Designing a minibinder against a polyketide cyclase from Eubacteriales

The target is a polyketide cyclase from Eubacteriales, and the binder is a minibinder.

Target sequence: MKKFEAQVSLMTGKSDKEIWDIWTDIANWTKWDDSTKVEIDGAFQVGSTIRCHTEGDDEPRCMTIVSVKENEEFTDQTVLPFGKITTSHIIKSFEGNIQVTHKIVAEMNDDMAAMFGTEIFPHIQSGIFEALNRLINL
Starting binder sequence: MSEEEEIAELRKEAKIALKEVKALLKSDKKEIKKLQKAVEKGEASEEELREIIEKYKKKLREKPRF

Predicted complex (target, then binder):
């Protein structure tokens, strides 16, 4: 099993409540995420599935919420036949300033890791920065 | 590396590419299933293996979001 990690942390003038409201407003993720449509099956809670649609795809990408701490963090997870991808979203306060972090951890079977690491993960890294930058500038 | 060893490495690489595309991208499912069967049966030529690898590596680089 091989692990790939990346994170982006940006400071914002928005409050923790404003960031939380942006994260939990699933239908409007398309304002900061490159998805064409985003839906959730149920409330914003552990066990709910987020469905992200992208142009040209036959079916959505499905992620399950595995942790929620209101105004602090939520984490989702995508299970794959050869691994899993975990995405964490974290708010921290530093002397009245708000830091927002998006973190991704991909765990892959050894035989799948080389191609994932060279062809896929670098683009995941750039994508999380672009999305978070848009989010804090809404 | 011998020609036989090169083809074996290409087949391995094509299998990996198809597996990753199938799981990470949600397009071309029918085509990917057909290609997986052909590669597993040893029915893909060296040229076909190279085309699979090139096409699906390119697709992976274009749609890498989570």
């Amino acid at each position: 099993m091989k692990k790939f990690e990346a994170q982006v942390s940006l400071m914002t003038g928005k409050s923790d409540k404003e960031i939380w409201d942006i994260w939990t407003d699933i239908a409007n993720w398309t304002k900061w995420d490159d998805s064409t449509k985003v839906e959730i099956d149920g409330a914003f809670q552990v066990g709910s599935t987020i469905r992200c649609h992208t142009e040209g795809d036959d079916e959505p990408r499905c992620m399950t919420i595995v942790s929620v701490k209101e105004n602090e963090e939520f984490t989702d997870q995508t299970v794959l036949p050869f691994g899993k991808i975990t995405t964490s979203h974290i708010i921290k306060s530093f002397e009245g300033n708000i830091q927002v972090t998006h973190k991704i951890v991909a765990e892959m079977n050894d035989d799948m890791a080389a191609m994932f690491g060279t062809e896929i993960f670098p683009h995941i890294q750039s994508g999380i920065f672009e999305a978070l930058n848009r989010l804090i500038n809404l | 590396m011998s020609e036989e060893e090169e083809i074996a490495e290409l087949r391995k690489e094509a299998k990996i590419a198809l597996k990753e595309v199938k799981a990470l991208l949600k397009s071309d499912k029918k085509e990917i299933k057909k290609l997986q069967k052909a590669v597993e049966k040893g029915e893909a030529s060296e040229e076909e293996l190279r085309e699979i690898i090139e096409k699906y590596k390119k697709k992976l680089r274009e749609k890498p979001r989570f």

Everything said here about structure or binding comes from computational prediction; nothing was measured.

Step 1. In the starting binder, I16 on helix 1 rests against the target's M112 and M115, while K29 on helix 2 forms a salt bridge with the target's E59. What happens when the mutations I16M and K29G are made together?

Prediction: the pair is predicted to strongly destabilize the complex, and the model no longer places the binder with any confidence. Glycine has no side chain to pair with E59, so losing that salt bridge may contribute. Methionine is still hydrophobic, and the old contacts don't show whether it does harm. The running best remains the starting design.

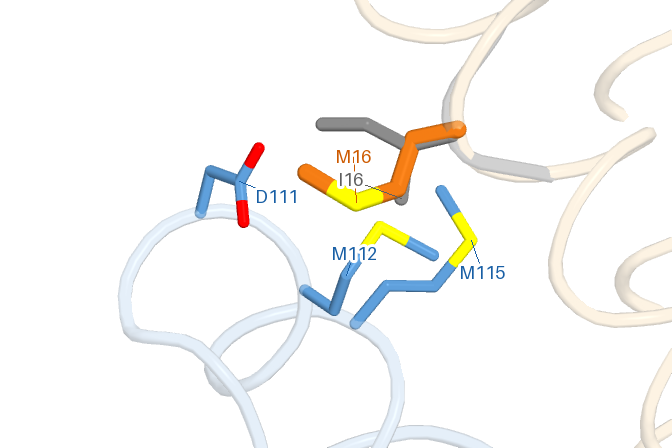
Binder mutation I16M laid onto the earlier design's pose, with the old side chain gray, the new one orange and the target's D111, M112 and M115 blue. In every panel, a dashed line is a polar contact in that particular model; the discussion ignores those that don't recur across predictions.

Step 2. Helix 1 also carries K19, which lies against the target's M112, and L24, which touches the target's L80 and F116. How does the design respond to K19R with L24A?

Prediction: these mutations are predicted to destabilize the complex strongly, again without a reliable placement. K19R keeps the positive charge, whereas L24A trims a large hydrophobic side chain to a small one. A likely reason is that alanine fills less of the space beside L80 and F116, though the two changes were not separated. The running best is unchanged.

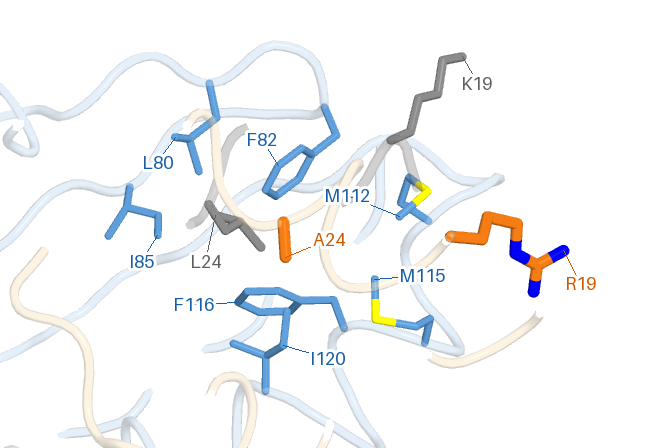
Binder mutations K19R and L24A beside the target's L80, F82, I85, M112, M115, F116 and I120.

Step 3. Near the end of the binder, R61 on helix 3 contacts the target's E119 and H123 and forms a salt bridge with E119. F66, in the tail, sits against the target's I85 and I124. What do R61L and F66Y do together?

Prediction: the complex is predicted to be strongly destabilized, and no dependable pose emerges. Leucine cannot carry the charge that pairs with E119, which probably costs something. Tyrosine adds a polar hydroxyl to a ring that had hydrophobic neighbors, but its share of the loss is unknown. Neither mutation is carried forward.

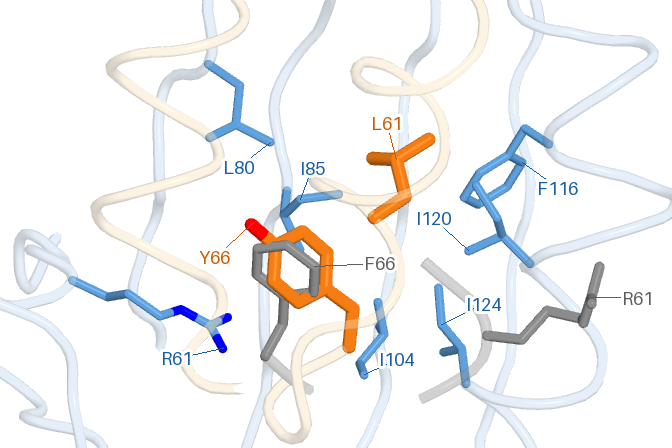
Binder mutations R61L and F66Y, with the target's R61, L80, I85, I104, F116, I120 and I124.

Step 4. L60 on helix 3 rests on the target's I120. In the tail, R65 forms a salt bridge with the target's D34, and its backbone hydrogen-bonds to the target's R61. What follows from L60Q plus R65P?

Prediction: a strong destabilization of the complex is predicted, with the binder's position left uncertain. Glutamine is polar where leucine met an isoleucine, and proline has no charge to offer D34. Either loss could plausibly matter, but the pair cannot say which does. The starting design stays the running best.

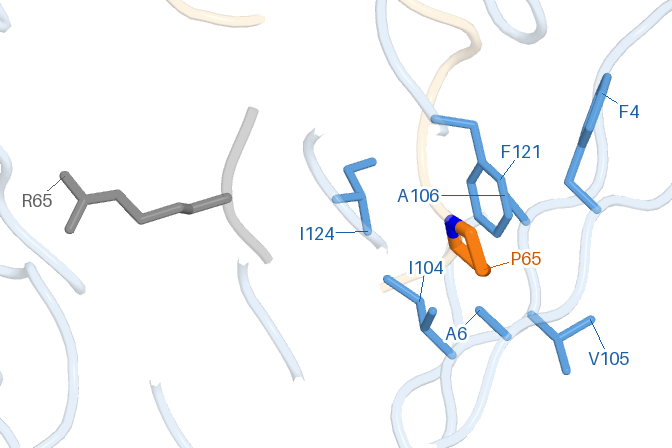
Binder mutation R65P laid onto the earlier design's pose, with the target's F4, A6, I104, V105, A106, F121 and I124.

Step 5. Three binder positions change at once: L24I on helix 1, and K57R and R61H on helix 3. Before the change, L24 meets the target's L80 and F116, K57 meets M115 and E119, and R61 pairs with E119. Does the complex tolerate this set?

Prediction: the trio is predicted to destabilize the complex strongly, and the model finds no convincing placement. Each replacement resembles the original in some way: isoleucine is hydrophobic, arginine is positive, and histidine can be. The old contacts therefore do not explain the size of the loss, nor can it be assigned to one position. The running best holds.

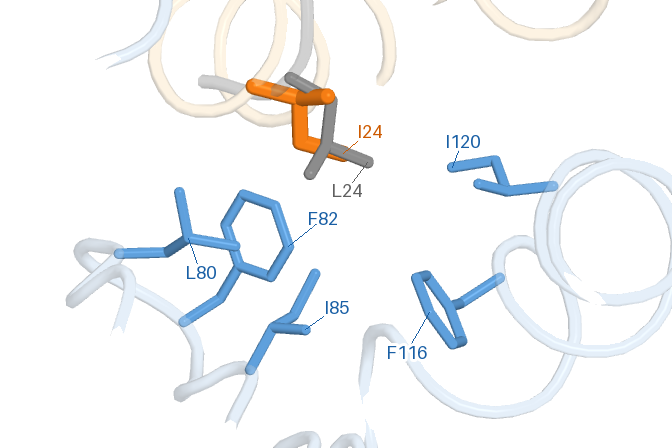
Binder mutation L24I near the target's L80, F82, I85, F116 and I120.

Step 6. K57 on helix 3 lies against the target's M115 and E119. What does K57N do alone?

Prediction: this single mutation is predicted to strongly destabilize the complex, and the pose loses its reliability. Here the loss belongs to position 57. Asparagine is shorter than lysine and polar throughout, so it probably offers M115 much less hydrophobic surface. The starting design is kept.

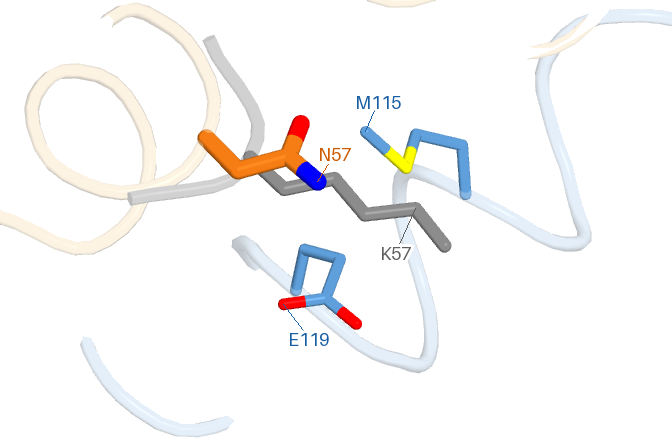
Binder mutation K57N beside the target's M115 and E119.

Step 7. E20, in the middle of helix 1, is surrounded by the target's F82, M112, M115, F116 and I120. What is the effect of E20A?

Prediction: E20A is predicted to stabilize the complex, by a plain margin. Glutamate placed a negative charge among hydrophobic target side chains, and removing it is the likely benefit. A20 itself touches only M112, but K19 and L24 both gain contact with F82. E13 lets go of M115, and L24 of F116. The design with A20 becomes the running best.

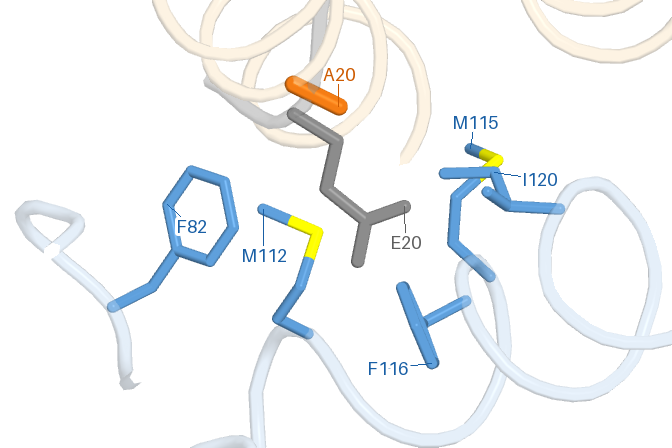
Binder mutation E20A among the target's F82, M112, M115, F116 and I120.

Step 8. In the running best, K29 pairs with the target's E59, K57 now forms a salt bridge with E119 as well as touching M115, and F66 rests on I85, I104 and I124. How do K29D, K57Y and F66L fare together?

Prediction: they are predicted to destabilize the complex strongly, and confidence in the placement disappears. K29D replaces an attractive pairing with a negative charge facing the negative E59, a plausible source of trouble. F66L gives up an aromatic ring and K57Y a positive charge, but the three effects cannot be untangled. The running best stays as it was.

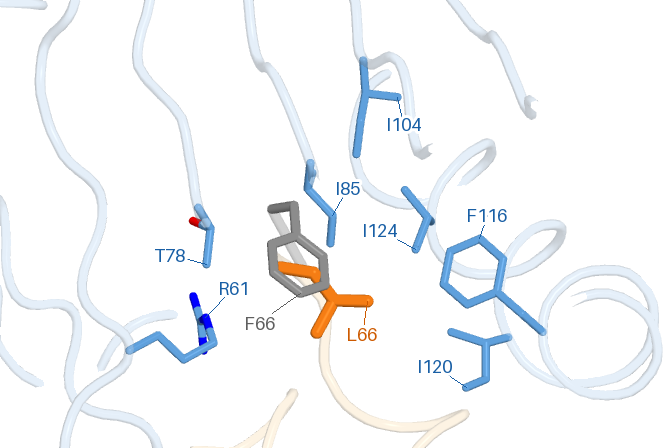
Binder mutation F66L with the target's R61, T78, I85, I104, F116, I120 and I124.

Step 9. K33 on helix 2 has no steady contact with the target. Does reversing its charge with K33E matter?

Prediction: K33E is predicted neither to stabilize nor to destabilize the complex noticeably. E33 also makes no steady contact with the target, which fits the flat result. The mutation is not carried forward at this point.

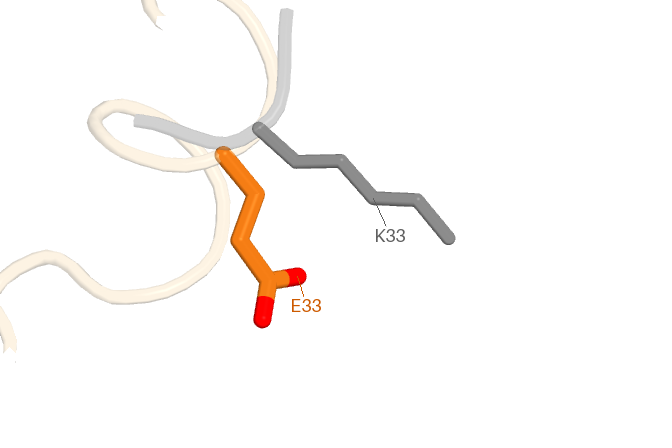
Binder mutation K33E, with no target residue close enough to be drawn.

Step 10. L24 now touches the target's L80, F82 and I120, while S27, at the start of helix 2, only grazes G56, D57 and D58. What do L24H and S27R bring?

Prediction: together they are predicted to destabilize the complex strongly, with no trustworthy pose. Histidine is more polar than leucine and probably suits the hydrophobic trio of L80, F82 and I120 less well. Arginine near two aspartates looks favorable on charge alone, yet it does not rescue the pair. L24 and S27 are retained.

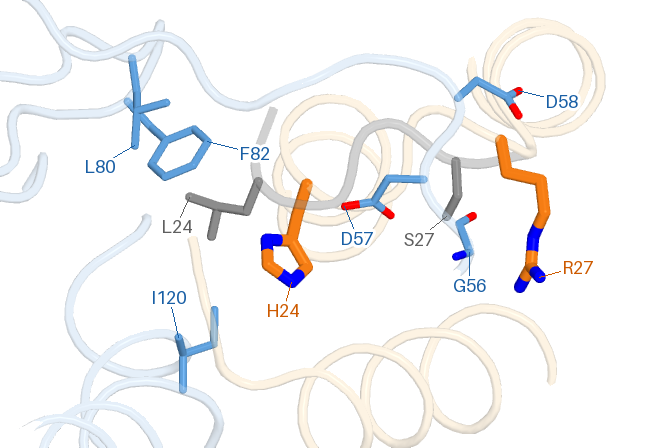
Binder mutations L24H and S27R near the target's G56, D57, D58, L80, F82 and I120.

Step 11. A17 on helix 1 makes slight contact with the target's M115, and F66 rests on I85, I104 and I124. What happens with A17G and F66Y?

Prediction: the complex is predicted to be strongly destabilized, although this time the contacts can be read. G17 still grazes M115. Y66 keeps I85 but exchanges I104 and I124 for the target's R61 and T78, perhaps because its hydroxyl suits the hydrophobic site poorly. K57 also loses M115, and R65 loses D34. Neither mutation enters the running best.

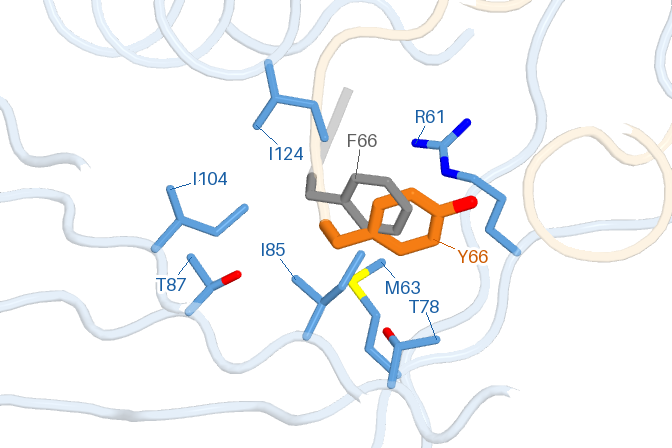
Binder mutation F66Y with the target's R61, M63, T78, I85, T87, I104 and I124.

Step 12. R65 in the tail lies against the target's D34. Is lysine an adequate substitute, as R65K?

Prediction: R65K is predicted to leave the stability of the complex about where it was. K65 stays against D34, and its backbone hydrogen-bonds to the target's R61. Both side chains are long and positive, which likely explains why the exchange costs little. The running best keeps arginine.

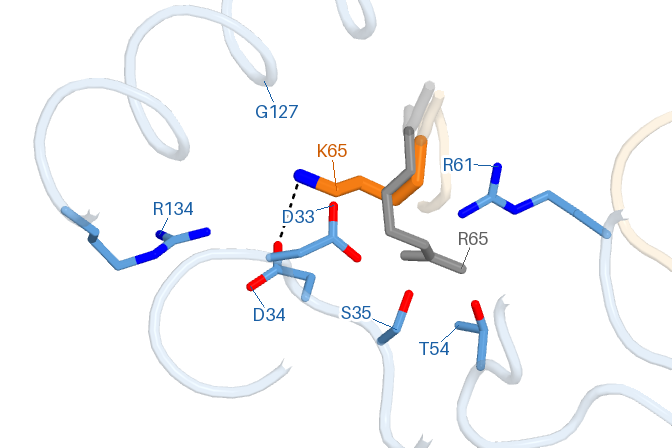
Binder mutation R65K around the target's D33, D34, S35, T54, R61, G127 and R134.

Step 13. K57 touches the target's M115 and pairs with E119, while P64, just after helix 3, barely reaches I120, H123 and I124. What do K57I and P64L do together?

Prediction: the pair is predicted to stabilize the complex by a large margin. I57 gives up the salt bridge but keeps M115 and E119, and L64 settles against L80 and I120. Added hydrophobic contact is the likely gain, though the two mutations are not separated. The whole pose shifts: A20 gains F82, A23 trades F82 for P81, K19 loses F82 and M112, and the binder's E13 comes near the like-charged E119. Both mutations join the running best.

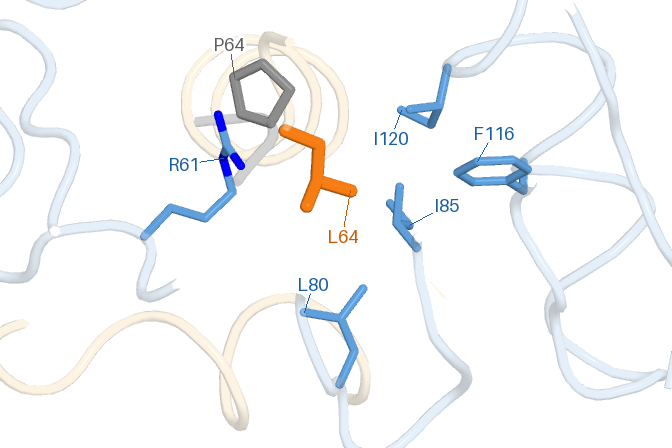
Binder mutation P64L, with the old binder laid onto the new pose, and the target's R61, L80, I85, F116 and I120.

Step 14. A23 on helix 1 rests on the target's P81, whereas I32 and K33 on helix 2 have no steady target contact. What is the result of A23G, I32A and K33E?

Prediction: this set is predicted to stabilize the complex, plainly but less dramatically than the previous step. The mutated positions don't explain it: G23 touches P81 less, and A32 and E33 still touch nothing steadily. Elsewhere, L24 gains L80, L60 and the binder's R61 gain I120, and E13 moves out of its like-charge proximity to E119. No single mutation can be credited. All three are carried forward.

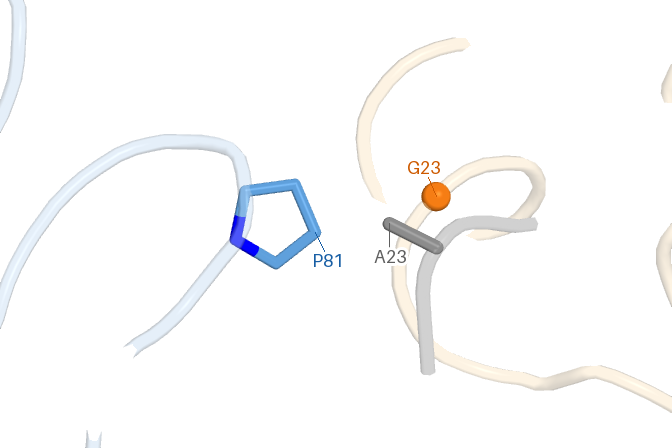
Binder mutation A23G beside the target's P81.

Step 15. The binder's R61 now forms a salt bridge with the target's E119, its side chain hydrogen-bonds to E119's backbone and to H123, and it touches I120. K26, on helix 2, lies against E59. What do K26Q and R61A change?

Prediction: they are predicted to destabilize the complex, a plain loss rather than a large one. A61 hardly reaches E119, I120 or H123, so the missing charge and length probably matter. Q26 still touches E59 and adds a backbone hydrogen bond to it, as does S27, while K63 loses contact with the target's R61. The running best keeps K26 and R61.

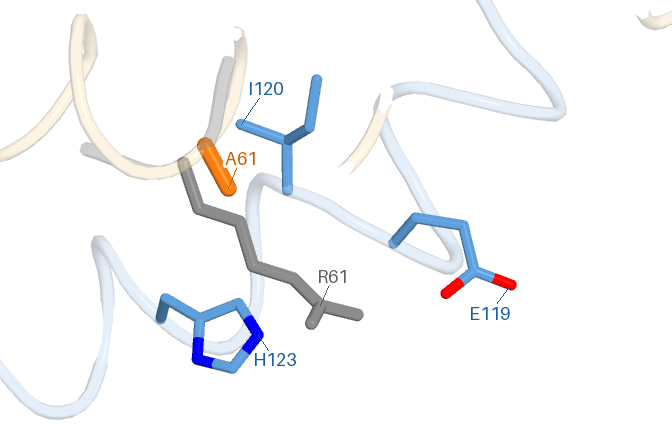
Binder mutation R61A near the target's E119, I120 and H123.

Step 16. On helix 1, K19 forms a salt bridge with the target's D111 and A20 touches F82 and M112; on helix 3, E62 barely meets T54. How do K19Y, A20K and E62A perform?

Prediction: the trio is predicted to destabilize the complex strongly. Y19 has no steady contact, while K20 takes over the salt bridge with D111 and still touches F82 and M112. That replacement does not suffice, perhaps because it puts a charge beside hydrophobic side chains. I16 loses M112, A17 loses M115 and the binder's R61 loses I120, though L60 gains F82. A62 sits much as E62 did. The running best is not altered.

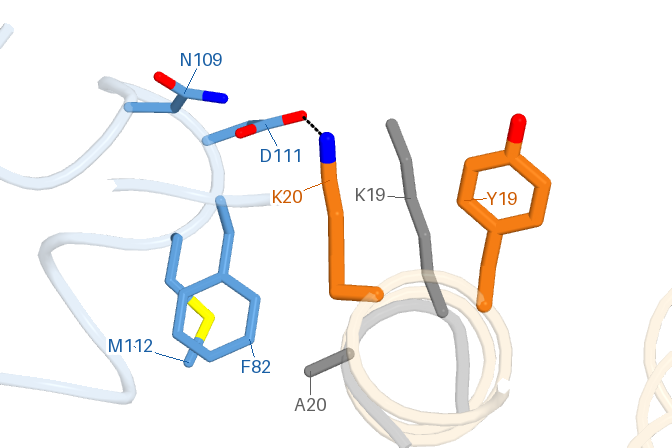
Binder mutations K19Y and A20K with the target's F82, N109, D111 and M112.

Which design is the overall best? It is the one reached at step 14, carrying E20A, A23G, I32A, K33E, K57I and P64L, and it is predicted to be far more stable in complex than the starting design.

Final binder sequence: MSEEEEIAELRKEAKIALKAVKGLLKSDKKEAEKLQKAVEKGEASEEELREIIEKYIKKLREKLRF

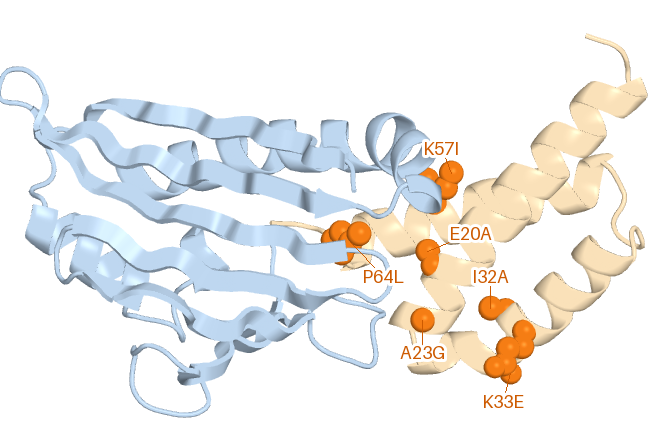
The whole final complex, with the target pale blue, the binder pale orange and the side chains that differ from the start shown as orange spheres.

What does this target want from a binder? The predictions favor a hydrophobic core with charges at its rim. On helix 1, I16, A17, A20 and L24 cover the target's M112, M115, F82 and L80. Position 20 wants a small, uncharged side chain: E20A helps alone, and A20K fails in company. Leucine is the safest choice at 24, since alanine, isoleucine and histidine all appear in losing sets, though never alone.

On helix 3 and the tail, I57, L60, L64 and F66 continue that surface toward I120, I85, I104 and I124. Asparagine at 57 is harmful by itself; isoleucine there succeeds together with L64, so their shares remain open. Phenylalanine is favored at 66, where tyrosine and leucine occur only in losing combinations.

Around this core, positive side chains suit the target's acidic residues: K19 for D111, R61 for E119, K63 for D57, and arginine or lysine at 65 for D34. R61 has the broadest set of contacts, and every set replacing it loses. Position 33 tolerates either charge. The predictions advise against charge in the hydrophobic center, short polar side chains at 57, and negative charge facing E59 or E119.